Reshaping a minibinder against a phage head-tail connector protein

The target is a phage gp6-like head-tail connector protein from an unclassified Dyadobacter.

Target sequence: MGDNDLVEDLIKSAADYIEERCNLSLGISTYEWEADCLPGVIPDTFYVQEVLSISGLNSSGSTLVENTNYRLVRTGKRGRMIKWAEGYRSTYSGFTVTFTAGFKEDEIPPRLLMAMRALISEWYDNRGNLTQEKKTFVDNLLALDTIGYAG

Starting minibinder: HFSKSRIKKFDDKESEEGEKYFYGLMAADVAYDLAKKKFKKDSKEVEKLNKSLERLLKKYAGYLSKSSIKIAKEFLKEIEELINS

Here is the predicted structure of the unmutated complex.
Amino acid sequence: MGDNDLVEDLIKSAADYIEERCNLSLGISTYEWEADCLPGVIPDTFYVQEVLSISGLNSSGSTLVENTNYRLVRTGKRGRMIKWAEGYRSTYSGFTVTFTAGFKEDEIPPRLLMAMRALISEWYDNRGNLTQEKKTFVDNLLALDTIGYAG
Amino acid sequence: HFSKSRIKKFDDKESEEGEKYFYGLMAADVAYDLAKKKFKKDSKEVEKLNKSLERLLKKYAGYLSKSSIKIAKEFLKEIEELINS
């Protein structure tokens, strides 16, 4: 039995651990945010790459909101604030914001790489066990990344 | 106003490709990191890690950029040098 499958499994497990702990996406993925009223700020816990569209919901279904009605403003590291045109009056009962979030290769925070390496190395050597010292180290690294806007 | 329960990840090809891109990226980094930690302790383990990186690179190469593939191949070469040193 080689360790080939073990390394891949450990990568997936470490990624799951980090994504759950930090409430983010490590690989770039597409997300849908359902807002009940005029949407505003997209939280910075997601490493936002792009806001793809905003759709409004009415009795006829989902309709693409023309981008002339709003503009996107960066908030903090990766967040987006949606600024609506002055005088814009929504006829929609709700909104759907579609966005992408995650890290490109050169955008991965060094602390997340350190956390990945620490988790995988410990699990590799200790058959999946994590010493309390190593767990504390990892959790501290991840706490700093999850407090990006609040810091 | 903003709620985590009101955000849904799409189960689509782009999200799947992003995930696999990340796994491929990490395969190179992690295999190299482990190989460095093992190279004076267990040469058979370093050889296993080198083969693991080769297999994972083949599996994920279609999702990686040309620059990421080049970096992964550089890591493979460095691990091979560790084996031969």

Every structure and every effect on binding described here is computed, not measured.

Round 1. What does E45->K do to the binder? E45, in its second helix, hydrogen-bonds to the target's Y124 and rests against it. Result: Computed binding goes down, and the starting design remains the current lead. The lysine only grazes Y124, and binder L49 loses that ring too. Lysine cannot accept a hydrogen bond as glutamate can, which probably loosens this patch.

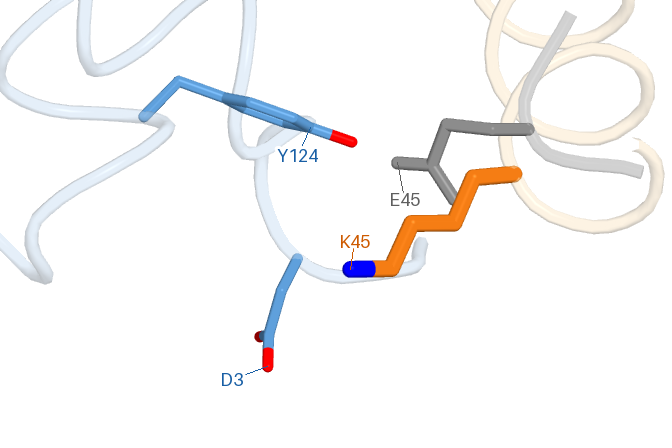
E45->K near target D3 and Y124, with the old side chain gray, the new one orange and target residues blue. Throughout, dashed lines are the polar contacts of just the one model drawn; only those that persist from model to model count as bonds in the text.

Round 2. How does F2->Y/F22->N fare? Binder F2, in a loop, touches target P43, while F22, in the first helix, nestles among target L26, G27, I108 and M116. Result: The pair comes out far behind in the prediction, with no reliable docked arrangement. A small polar asparagine seems ill suited to that greasy patch, though this round cannot separate the substitutions.

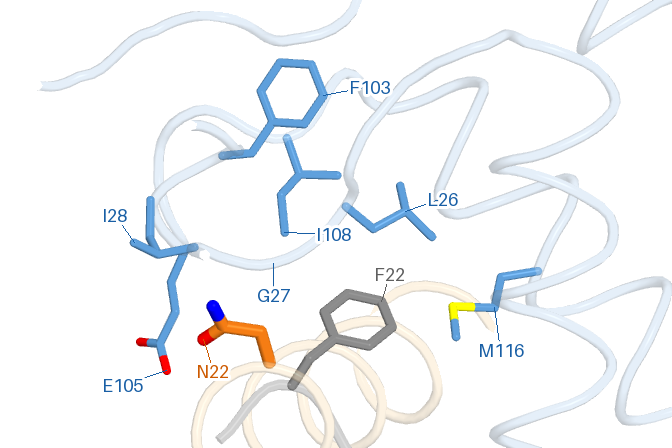
F22->N with target L26, G27, I108, M116 and their neighbors.

Round 3. What happens with Y60->N? This tyrosine in the binder's second helix lies against target E8 and hydrogen-bonds to it. Result: Computed binding falls sharply, and the binder's placement becomes uncertain. Asparagine can also form hydrogen bonds, but it likely lacks the reach and broad surface needed here.

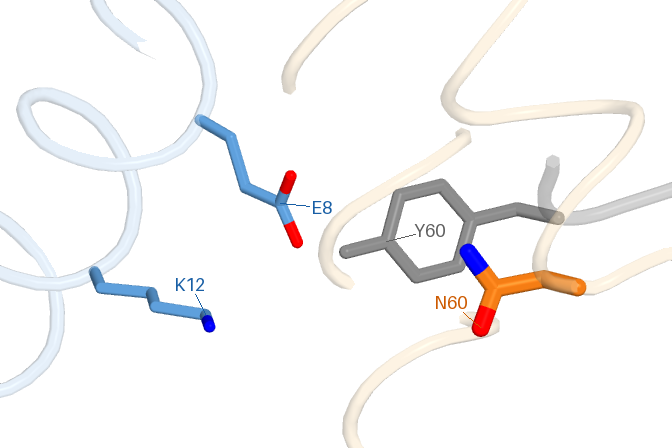
Y60->N beside target E8 and K12.

Round 4. What about D12->S/L49->R? Binder D12, in a loop, skims target T30, and L49, in the second helix, leans on target Y124. Result: This variant lands far behind in the prediction, without a trustworthy complex. Putting a charge in place of a nonpolar contact is a plausible cause, but the serine may contribute.

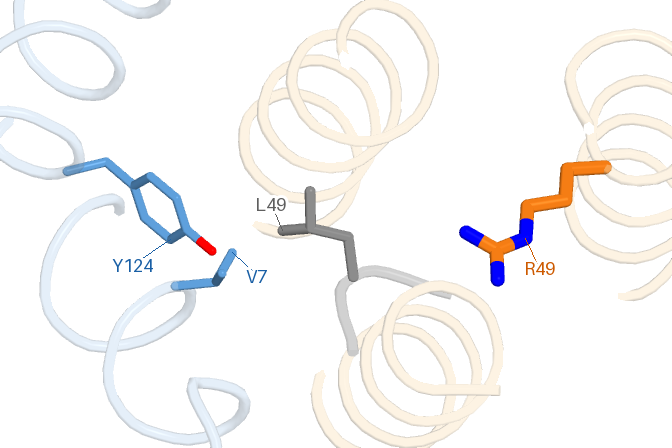
L49->R near target V7 and Y124, with the variant overlaid on the earlier design's pose.

Round 5. Where does E45->K/L49->V lead? Both original binder residues contact target Y124. Result: Computed binding drops steeply, further than with E45->K alone. K45 hardly reaches the ring, V49 makes no consistent target contact, and binder K38 loses Y124, although binder F39 now meets it. The extra loss suggests that valine, shorter and less comfortable in helices, is a poor stand-in for leucine.

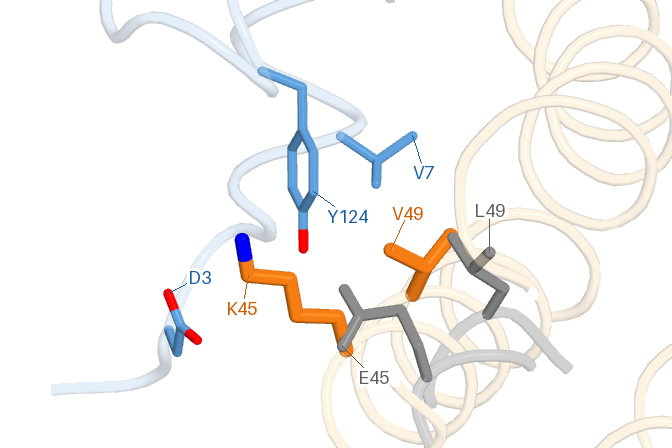
E45->K/L49->V with target D3, V7 and Y124.

Round 6. What does R55->F change? R55, in the binder's second helix, forms a salt bridge with target D5. Result: The variant comes out ahead in the prediction and becomes the current lead. F55 lies against D5, and binder Y23 gains contact with target I11. An exposed salt bridge often contributes little because water competes for both charges, so a ring that covers surface may be worth more.

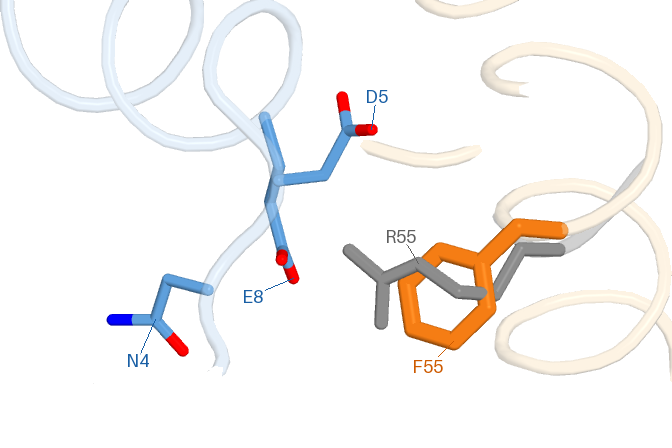
R55->F beside target N4, D5 and E8.

Round 7. How does the current lead respond to S5->F/Y23->L? Binder S5 is a loop residue with no regular target partner, and Y23, in the first helix, covers target I11 and K12. Result: Computed binding goes down. F5 reaches target W33 and P43, and L23 keeps the tyrosine's partners, while binder F10 loses target T98. These contacts offer no clear explanation.

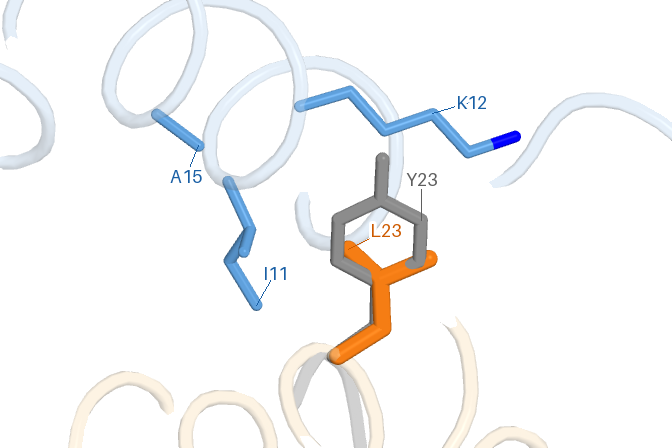
Y23->L next to target I11, K12 and A15.

Round 8. And S5->F alone, replacing that unengaged binder serine? Result: It also comes out behind in the prediction, so the phenylalanine could account for the previous drop. F5 touches target P43, but binder F10 loses target T98 and binder Y23 loses target I11. The bulky ring may nudge the binder out of position.

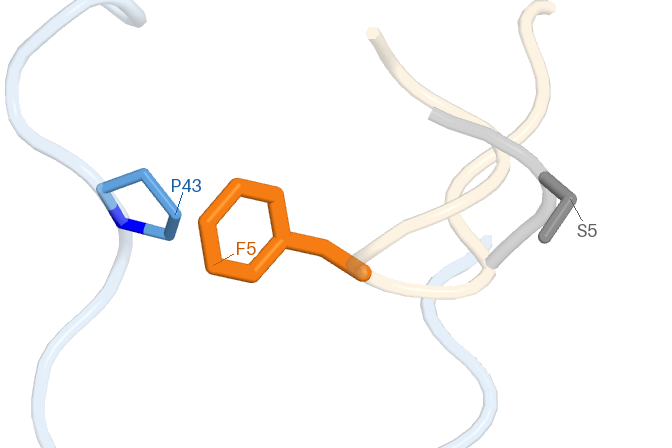
S5->F near target P43, with the old binder overlaid on the new pose.

Round 9. What comes of F10->L/Y21->R? Binder F10, just past the strand, makes a backbone hydrogen bond with target T30 and touches T30, E32 and T98. Binder Y21, in the first helix, lies against target E105 and hydrogen-bonds to its backbone. Result: Computed binding goes up, and both substitutions join F55 in the current lead. L10 keeps the backbone bond but gives up T98, R21 forms a salt bridge with E105, and binder F22 gains target L112. Charge pairing may help, but neither substitution can be credited alone.

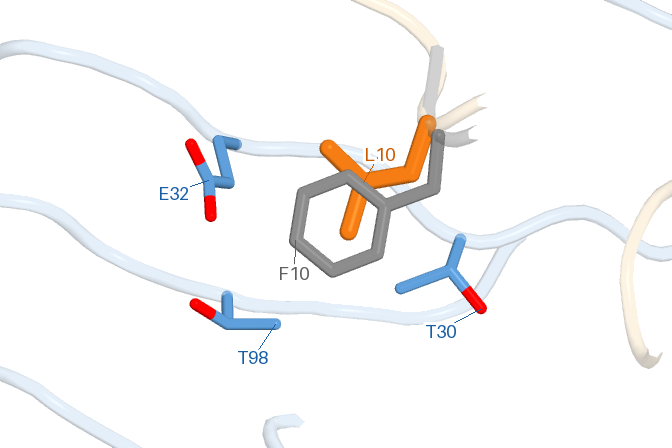
F10->L with target T30, E32 and T98.

Round 10. What does F2->Y do on its own? In the current lead, binder F2 sits among target W33, I42, P43 and F46. Result: The prediction is essentially level, and the lead stands. Y2 makes no lasting target contact, perhaps because its hydroxyl prefers water, so this loop contact looks dispensable. That points toward F22->N as the trouble in round 2, although the background differs.

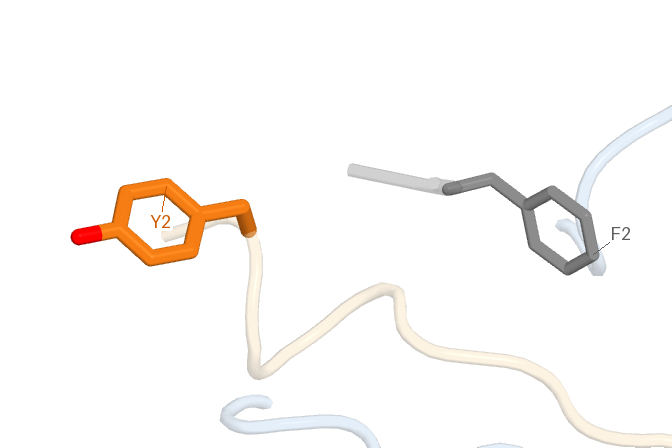
F2->Y, with the old binder overlaid on the new pose and no target residue close enough to draw.

Round 11. Does L64->M matter? This binder loop residue only brushes target E105. Result: Computed binding holds about steady, and the substitution is not kept. Methionine is just as peripheral, as expected for a similar side chain at the rim. Binder R21 loses its salt bridge with E105 at no evident cost, a reason not to overrate that pairing.

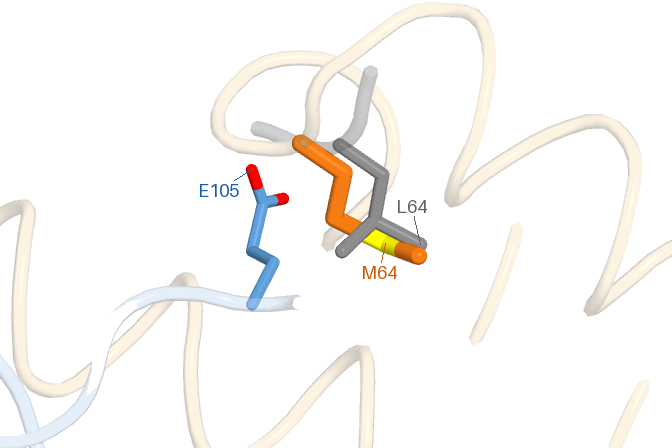
L64->M near target E105.

Round 12. What is the effect of L25->R? L25, in the binder's first helix, rests on target E105 and I108. Result: The variant roughly ties the current lead in the prediction and is set aside. R25 stays against E105 and hydrogen-bonds to its backbone but leaves I108. The polar gain may simply offset the nonpolar loss.

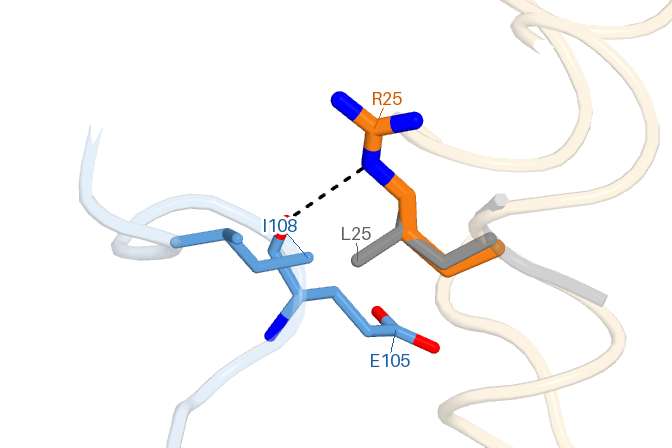
L25->R with target E105 and I108.

Round 13. How about L49->M/L56->A, both in the binder's second helix? L49 touches target Y124, and L56 spans target D5, V7 and E8. Result: The pair falls behind in the prediction. M49 still meets Y124, whereas A56 scarcely reaches V7, and binder V30 loses target I11. The space left by alanine is the likelier cause, though it is not tested alone.

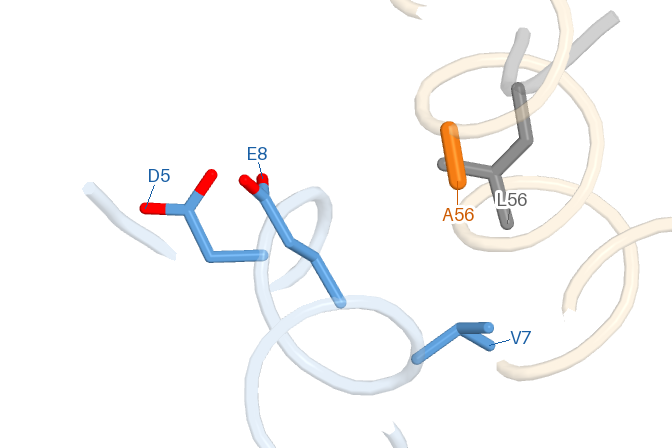
L56->A beside target D5, V7 and E8.

Round 14. What follows from A27->W? This alanine in the binder's first helix sits just within reach of target I11. Result: Computed binding goes down by a large margin. W27 does press on I11, but binder K4, R21 and F22 lose interactions with target N23, E105 and L112, respectively. There is probably too little room for tryptophan, so the wider fit suffers.

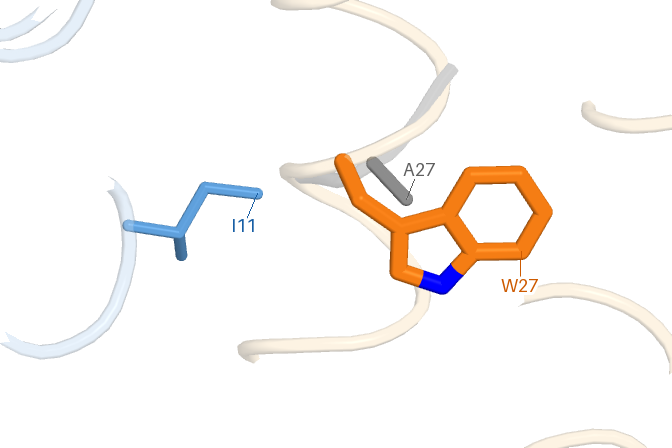
A27->W next to target I11.

Round 15. What does L56->H do where the binder's leucine covers target D5, V7 and E8? Result: The histidine variant trails the current lead in the prediction. H56 keeps V7 and hydrogen-bonds to the backbone of target N4, but leaves D5 and E8. Binder V30 again loses target I11, suggesting that leucine's nonpolar shape helps seat the neighboring helix.

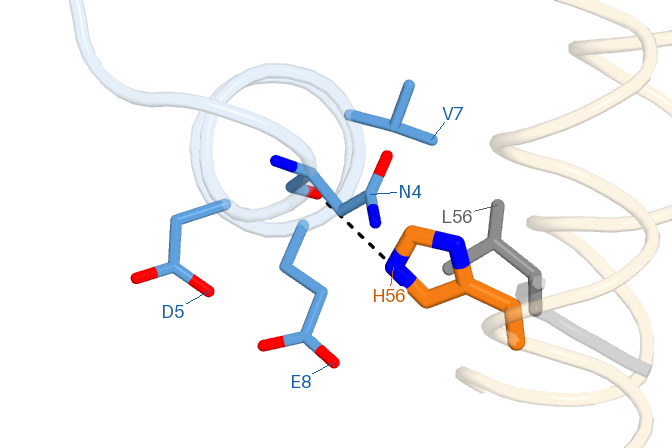
L56->H with target N4, D5, V7 and E8.

Round 16. How does Y23->L/L56->A compare? Binder Y23 lies over target I11 and K12, and binder L56 over target D5, V7 and E8. Result: Computed binding declines. L23 retains both partners, A56 has no stable target contact, and binder S52 loses its hydrogen bond to target D5. This fits a need for leucine at 56, though Y23->L may share the blame.

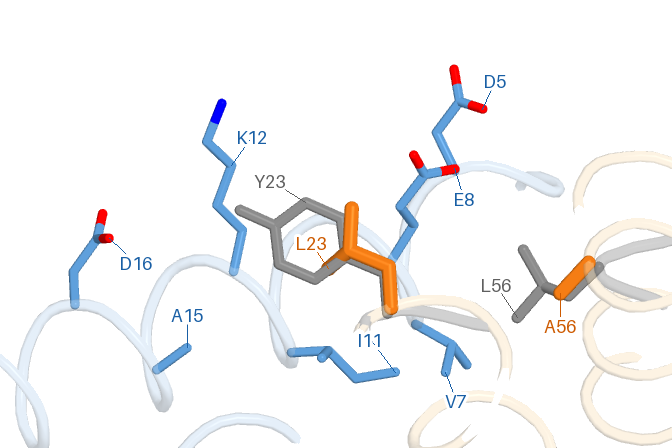
Y23->L/L56->A with target D5, V7, E8, I11, K12, A15 and D16.

The best design is the lead from round 9, carrying F10->L/Y21->R/R55->F. It comes out far ahead of the start in the prediction, with a confidently modelled interface.

Final minibinder: HFSKSRIKKLDDKESEEGEKRFYGLMAADVAYDLAKKKFKKDSKEVEKLNKSLEFLLKKYAGYLSKSSIKIAKEFLKEIEELINS

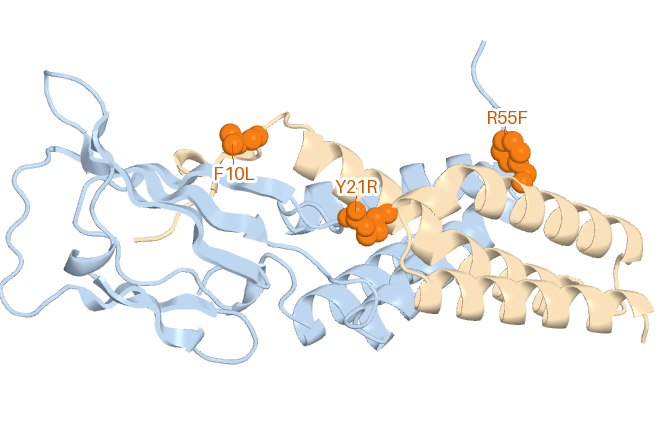
The final complex, with the target pale blue, the binder pale orange and the side chains that differ from the start as orange spheres.

So what does this target want? The predictions favor a nonpolar face on the binder's first helix, with F22 against target L26, I108, L112 and M116, and with M26 and V30, both untested, over target I11. Alongside it, binder R6, K8 and L10 pair backbone to backbone with target E34, E32 and T30.

On the binder's second helix, the predictions favor a hydrogen-bond acceptor at 45 and a nonpolar side chain of leucine's length at 49, both against target Y124. Around target D5, V7 and E8, they favor phenylalanine at 55, leucine at 56 and tyrosine at 60. Leucine at binder position 10 and arginine at 21 are supported only as a pair, while positions 2, 25 and 64 tolerate the changes tried.

The predictions argue against bulky rings at binder positions 5 and 27, lysine at 45, histidine at 56 and asparagine at 60. Less certainly, they discourage asparagine at 22, valine or arginine at 49 and alanine at 56. A new contact tends to help computed binding only if the surrounding fit survives it.